Researcher: The target is preprotein translocase subunit SecB from Verrucomicrobiaceae: MNLSPLQLIRYLVPEISCVANEHYDVERSSDLNDNTFKVESQIYPLESKEPKKYTAWSVELDLCQLPDESANIPYQFKVKIVGLFRCSKKKADLTPEVFVRTNGSSILYGIARETLRSITSVGPWGDMLLPTISFYKEPAADKPLIPKKSRERKEKK

The starting minibinder is: GDDDDDDDEEEELDEMMKEIARKHLDKFLKRYRANGGKFDAKQPFLEQAILQKFTSILGEDPEEVLAQ

Folding the sequences together gives this model.
Amino acid sequence: MNLSPLQLIRYLVPEISCVANEHYDVERSSDLNDNTFKVESQIYPLESKEPKKYTAWSVELDLCQLPDESANIPYQFKVKIVGLFRCSKKKADLTPEVFVRTNGSSILYGIARETLRSITSVGPWGDMLLPTISFYKEPAADKPLIPKKSRERKEKK
Amino acid sequence: GDDDDDDDEEEELDEMMKEIARKHLDKFLKRYRANGGKFDAKQPFLEQAILQKFTSILGEDPEEVLAQ
Repeated sequence: MNLSPLQLIRYLVPEISCVANEHYDVERSSDLNDNTFKVESQIYPLESKEPKKYTAWSVELDLCQLPDESANIPYQFKVKIVGLFRCSKKKADLTPEVFVRTNGSSILYGIARETLRSITSVGPWGDMLLPTISFYKEPAADKPLIPKKSRERKEKK
Repeated sequence: GDDDDDDDEEEELDEMMKEIARKHLDKFLKRYRANGGKFDAKQPFLEQAILQKFTSILGEDPEEVLAQ
């Protein structure tokens, strides 16, 4: 077993609401809509007395599903999860901000997904399992711009 | 004297967690007061559990915190 350099120390759920959609039609399928289902993640570095051993981070994940009649969603909900993470310093090519944002957000999303599933399991429409979401952000379109060699606007000729 | 790094790390992380809990408890109390000093009527048990968790981390009495 190899422990991840990123460890979730503890988390809180500062805000949570979940309300069944009275107009849910059990004979229609549900579909997520980017306009009303929102997922946002923010990371905050925390000051450490001994920063050379680890970096510490607060990760905040916000999930929100507004009412959406066109999507026939079974539940409206709002969840805020906040986690305290520790990221060990290794010599590898670890980029702490990207690593924490990607993996930290994914960890909290898994917690939020199971929290909502558990709450909705006693709801009128049964348990709701949110889809998996990738928090990996691809770099901007691949353009291996020339490293600064003396070049000009364009050396065609 | 000289400190052990492991003990200092755990104590530091615990203090960081208390700071995080304080920040979000303050936001929770703002919502509570904006709602007329009441929990959300649709989910009072969830809101009570949130308050109890924060105040447990901070070592504070939830009834005293609401009265502020």

Modeller: All structures and effects on binding here are computational predictions, not measurements.

Researcher: The first trial mutates the binder with D5→W and H24→D. What happens?

Modeller: D5 pairs with target K53, while H24 contacts target P14, K80 and V82 and hydrogen-bonds to E60. The mutations are predicted to weaken binding greatly. W5 finds no lasting partner and D24 keeps only P14, possibly because target E60 repels another acid.

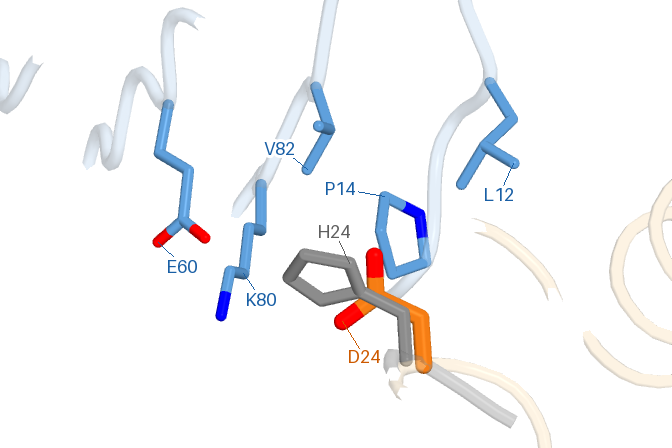
H24→D near target P14, E60, K80 and V82, with the old side chain gray, the new one orange and the target blue. The close-ups each come from a single predicted structure, whose polar contacts are dashed; some don't hold up in repeat predictions, and the text doesn't count them.

Researcher: What about E9→R, E12→I and F54→L?

Modeller: E9 pairs with target R86, E12 hydrogen-bonds to target S48, Y54 and the K49 backbone, and F54 covers target L12 and P14. Predicted binding is much weaker, and the binder cannot be placed reliably. Reversing a charge and removing hydrogen bonds may both contribute.

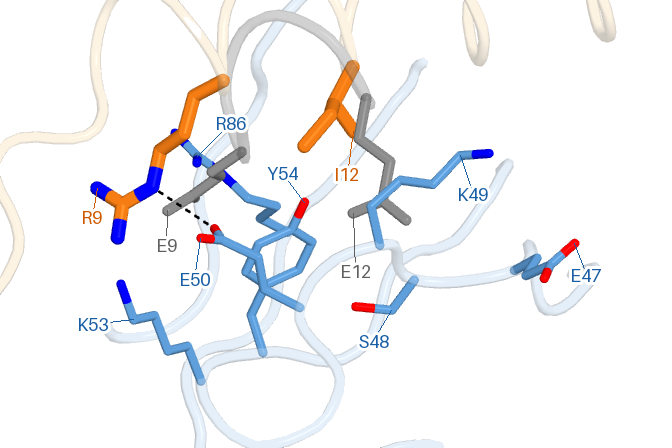
E12→I and E9→R near target S48, K49, Y54 and R86.

Researcher: And L13→Y with R31→L?

Modeller: L13 rests against target I9 and L84; R31 meets target E15 and hydrogen-bonds to the P14 backbone. These are predicted to weaken binding. Y13 adds a hydrogen bond to target R86, but leucine cannot replace arginine's backbone bond, which may matter more.

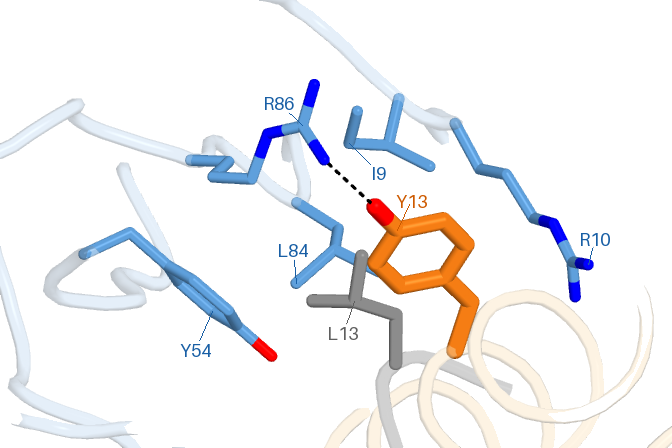
L13→Y beside target I9, L84 and R86.

Researcher: What do M17→F and Q43→N do?

Modeller: M17 lies over target R10, L12 and L84, while Q43 contacts target S17 and bonds to the C18 backbone. Together they are predicted to strengthen binding, giving a new current lead. N43 preserves its contacts and F17 adds target Y11, so the ring may cover this strand surface more fully.

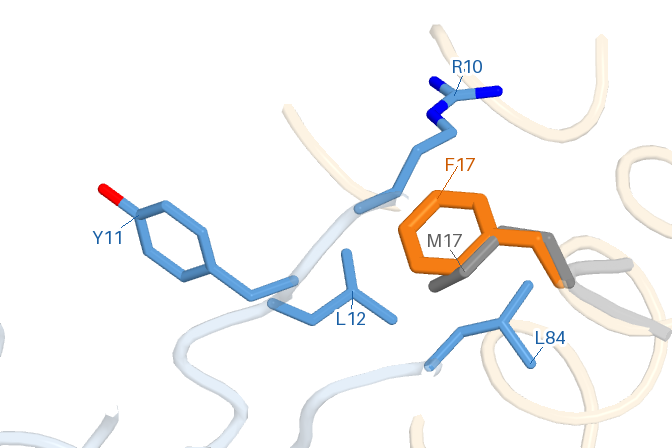
M17→F against target R10, Y11, L12 and L84.

Researcher: Now D14→Y and H24→M?

Modeller: D14 forms a salt bridge with target R10, and H24 still bonds to target E60. A large weakening is predicted. Y14 merely leans on R10, and M24 retains only target P14. Losing both polar links is the likely cost.

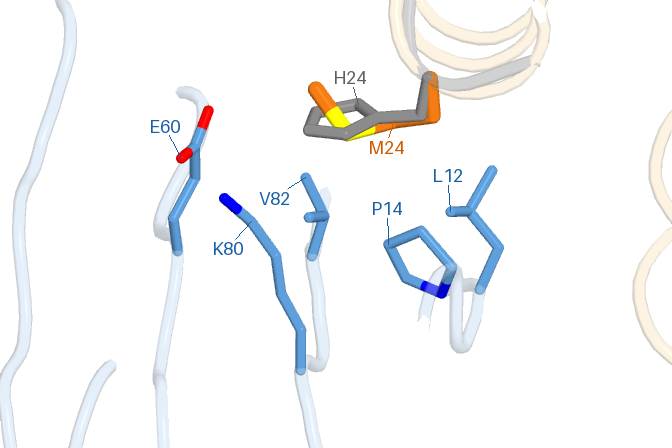
H24→M near target P14, E60, K80 and V82.

Researcher: How about D7→V with K53→Q?

Modeller: D7 has no regular partner, and the binder's K53 only grazes target L12. Binding is predicted to strengthen, so both join the current lead. V7 stays unengaged, but Q53 contacts target L12 and V13 and bonds to the V13 backbone. An amide plausibly suits exposed backbone there.

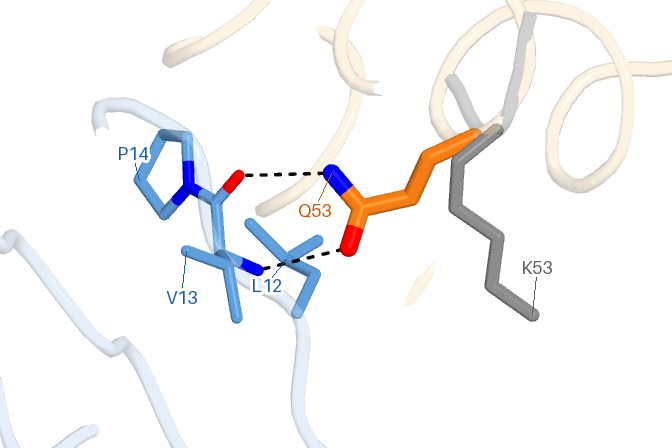
K53→Q beside target L12, V13 and P14.

Researcher: Then K30→A, I50→V and F54→L?

Modeller: K30 has no settled contact, I50 spans target P14, E15 and I16, and F54 touches P14. The trio is predicted to strengthen binding and becomes the current lead. A30 remains unengaged, V50 keeps only P14, and L54 shifts to target L12. The contacts don't explain the gain, though smaller side chains may seat the second helix better.

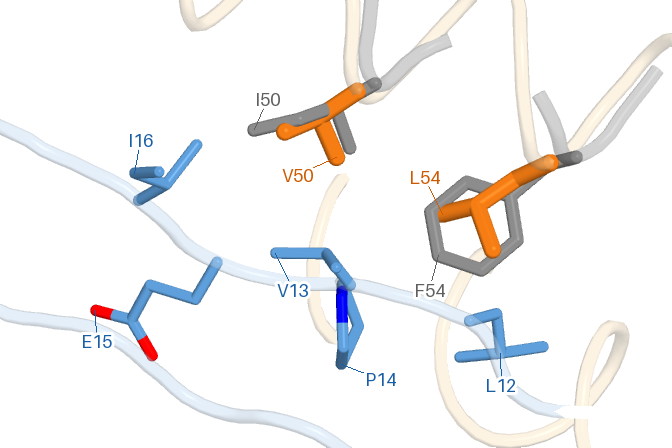
I50→V and F54→L along target L12 through I16.

Researcher: What follows from R31→K and Q53→R?

Modeller: R31 has a salt bridge to target E15 and a bond to the P14 backbone; Q53 bonds to the target's V13 backbone. The prediction is weaker binding. K31 keeps the salt bridge and R53 just brushes target Y11. Both backbone bonds disappear, and either loss could be responsible.

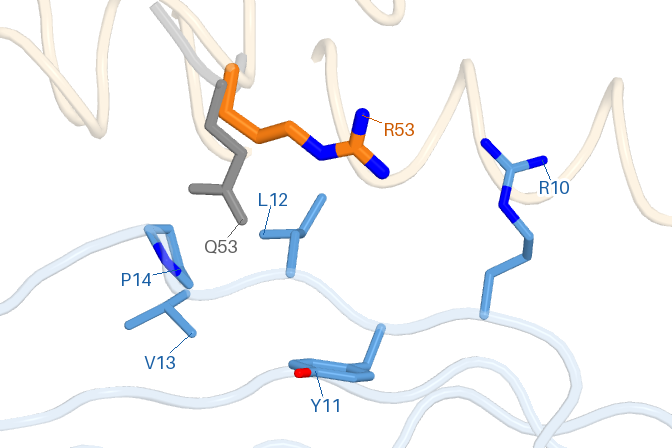
Q53→R near target Y11, L12 and V13.

Researcher: And R31→K with D5→L?

Modeller: D5 skims target E50, and R31 holds target P14 and E15. Predicted binding is essentially unchanged, so the current lead stays. K31 again keeps only the salt bridge, while L5 reaches target Y54 and R86. This points toward Q53→R as the previous trial's problem, unless L5 is compensating.

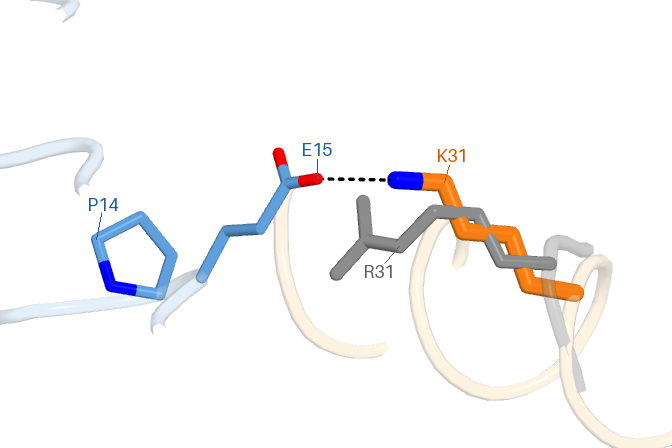
R31→K beside target P14 and E15.

Researcher: What of E12→D, F28→R and V50→M?

Modeller: E12 bonds to target S48 and the K49 backbone, V50 contacts target P14, and F28 grazes it. They are predicted to weaken binding sharply. D12 bonds to target S48 and Y54 but misses K49, perhaps being too short. R28 bonds to the P14 backbone as binder R31 lets go, and M50 spreads onto target E15 and I16, possibly crowding the site.

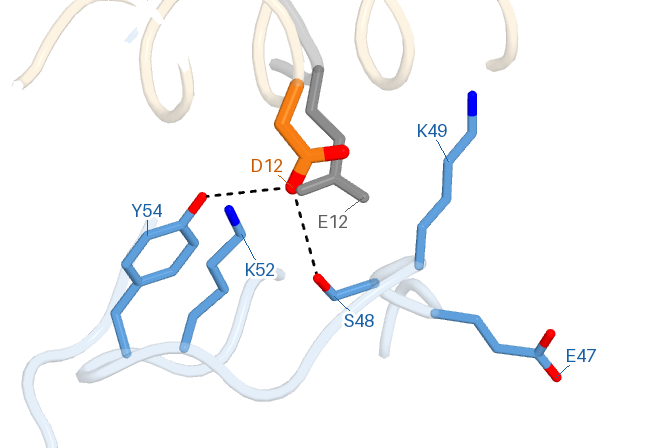
E12→D near target S48, K49 and Y54.

Researcher: Suppose E9→D and D14→H?

Modeller: E9 touches target Y54 and pairs with R86; D14 pairs with target R10. Little change in binding is predicted, and neither is kept. D9 pairs with target K52 instead, while H14 hardly reaches R10. The original salt bridges appear replaceable or dispensable.

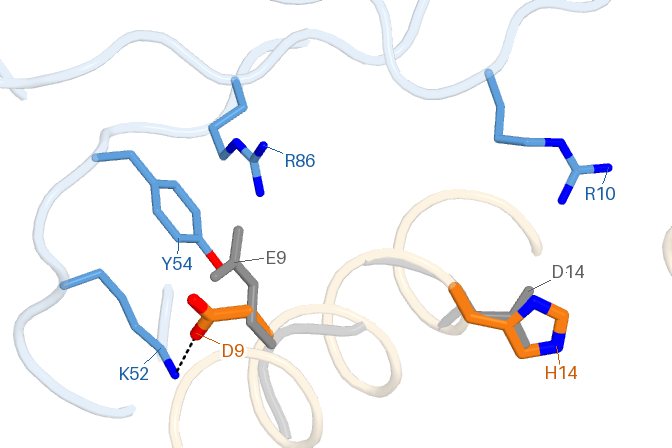
E9→D and D14→H near target R10, K52, Y54 and R86.

Researcher: How do E9→K and L54→Y fare?

Modeller: E9 is paired with target R86, and L54 sits against target L12. Binding is predicted to weaken. K9 puts a positive charge beside R86, probably unfavorably. Binder Y54 gains a bond to the target's P14 backbone, but binder V50 loses P14, suggesting crowding.

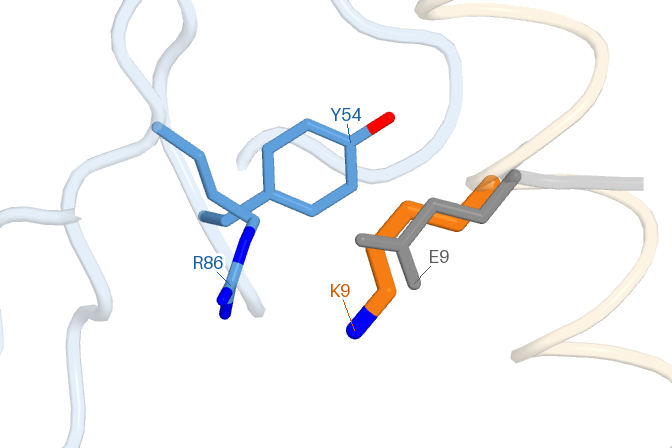
E9→K beside target Y54 and R86.

Researcher: What happens with E12→S and F17→R?

Modeller: E12 grips target S48 and K49, and F17 covers target R10, Y11, L12 and L84. Far weaker binding is predicted, with no trustworthy arrangement of the complex. Serine probably lacks the reach, and arginine would put charge on a largely hydrophobic patch next to R10.

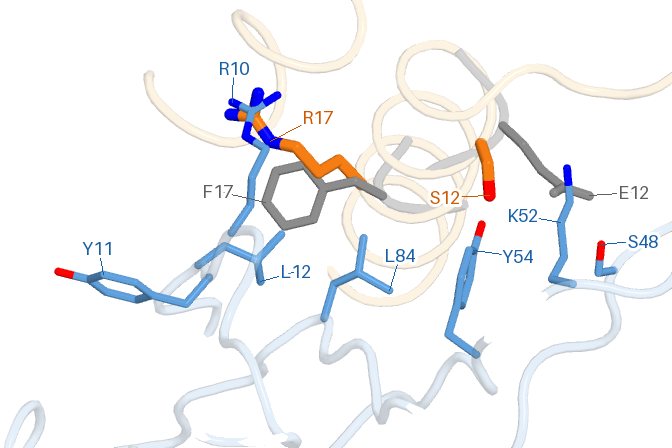
F17→R and E12→S, laid onto the earlier design's pose, near target R10, L12, S48 and L84.

Researcher: And F17→W with V50→I?

Modeller: F17 occupies that same patch, and V50 touches target P14. The pair is predicted to weaken binding. W17 keeps the same partners and I50 adds target E15 and I16, but binder D14, M16 and Q53 each lose contact with a partner. The extra bulk may displace its neighbors.

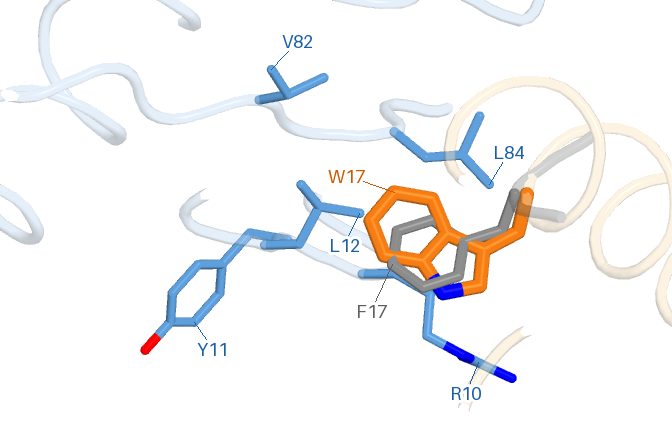
F17→W against target R10, Y11, L12 and L84.

Researcher: What about E12→Q, F17→V and K42→L?

Modeller: E12 bonds to the target's S48–K49 loop, F17 covers the patch around target L12, and K42 touches target V19. Predicted binding weakens substantially. L42 keeps V19, but Q12 trades its loop bonds for one to target Y54, and V17 loses target Y11 and L12. Valine is probably too small.

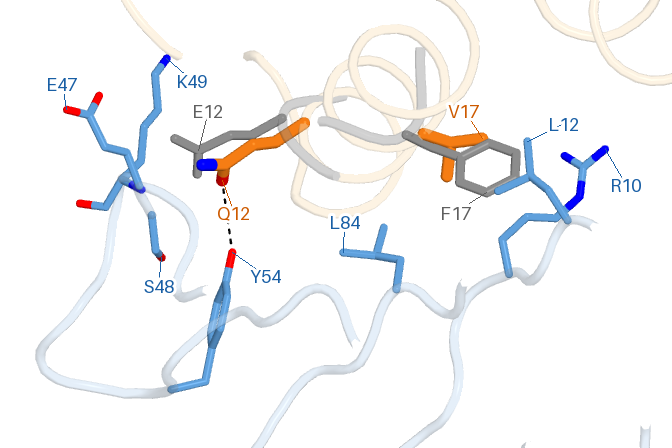
E12→Q and F17→V near target L12, S48, K49, Y54 and L84.

Researcher: How about N43→Y and Q53→H?

Modeller: N43 and Q53 bond to the target backbone at C18 and V13, respectively. The mutations are predicted to weaken binding markedly. Y43 lies against target S17 and V19, and H53 against L12, but both bonds vanish. Surface contact seems a poor substitute.

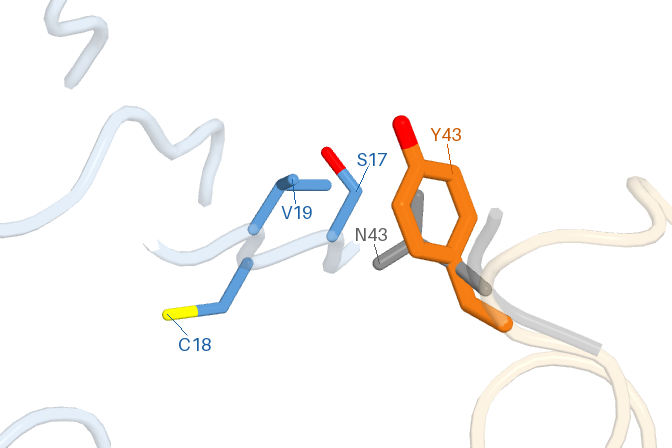
N43→Y beside target S17, C18 and V19.

Researcher: And D6→S with E9→Q?

Modeller: D6 has no consistent partner, while E9 pairs with target R86. Predicted binding stays about level, and the current lead stands. S6 is also unengaged, and Q9 hydrogen-bonds to R86, so a neutral polar group apparently suffices.

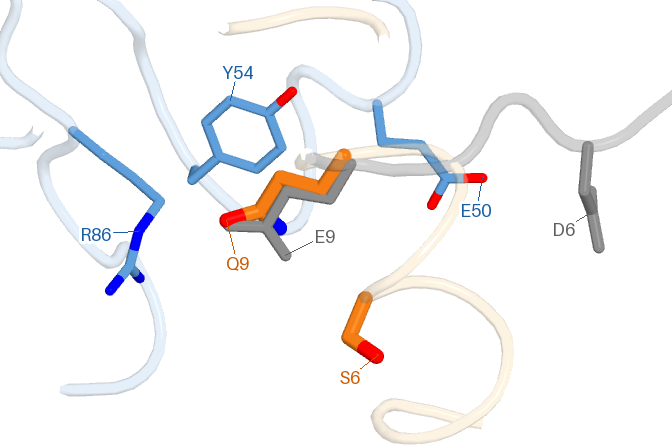
E9→Q and D6→S near target E50, Y54 and R86.

Researcher: What do E12→H and K42→I give?

Modeller: E12 holds target S48 and K49, and K42 rests on target V19. Weaker binding is predicted. I42 retains V19, while H12 bonds to the target's E47 backbone instead. That shift may unsettle the first helix, where binder E9, L13 and M16 lose contacts.

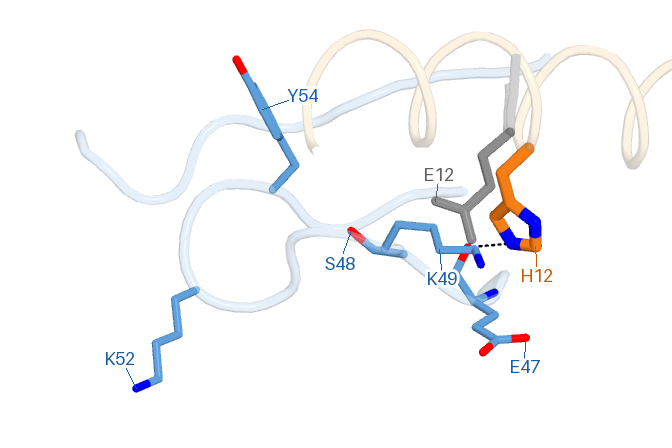
E12→H near target E47, S48 and K49.

Researcher: And E12→Y with N43→M?

Modeller: E12 bonds to target S48 and the K49 backbone, and N43 to the target's C18 backbone. These are predicted to weaken binding. Y12 still touches S48 and K49, and M43 meets target S17 and V19, but the hydrogen bonds are gone, which likely explains the decline.

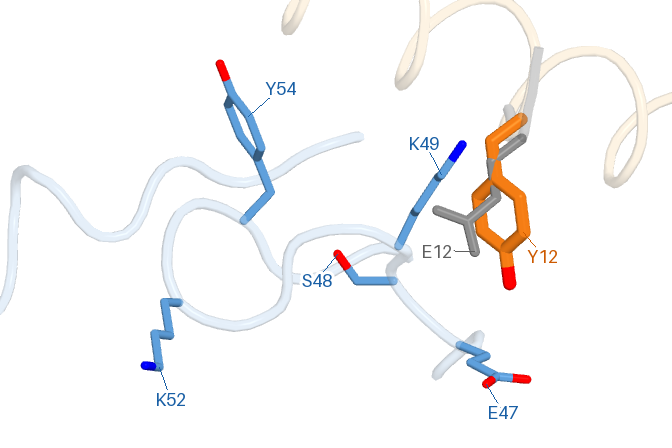
E12→Y near target S48 and K49.

Researcher: Which design comes out best overall?

Modeller: The current lead, carrying D7→V, M17→F, K30→A, Q43→N, I50→V, K53→Q and F54→L. It is predicted to bind far more strongly than the start, with a confidently modelled interface.

Its sequence is: GDDDDDVDEEEELDEMFKEIARKHLDKFLARYRANGGKFDAKNPFLEQAVLQQLTSILGEDPEEVLAQ

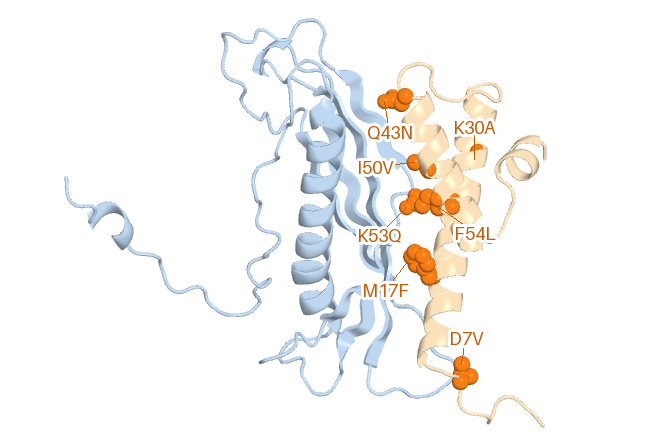
The final complex, with the target pale blue, the binder pale orange and side chains that differ from the start as orange spheres.

Researcher: What does this target want from a binder?

Modeller: The predictions favor hydrophobic cover of its strands, surrounded by well-placed hydrogen bonds. On the binder's first helix, L13, M16, F17 and I20 gather around target L84, with phenylalanine the preferred size at 17. On the second, modest V50 and L54 suit target P14 and L12.

The favored polar anchors are binder E12 for target S48 and K49, H24 for E60, and amides at 43 and 53 for the C18 and V13 backbone. Binder position 31 seems to prefer a positive charge facing target E15, while 9 accepts an acid or an amide.

The predictions discourage positive charge at binder 9 or 17, extra bulk at 17, 50 or 54, and trading the anchors for surface contact alone. Every trial combines mutations, so these individual preferences remain inferences.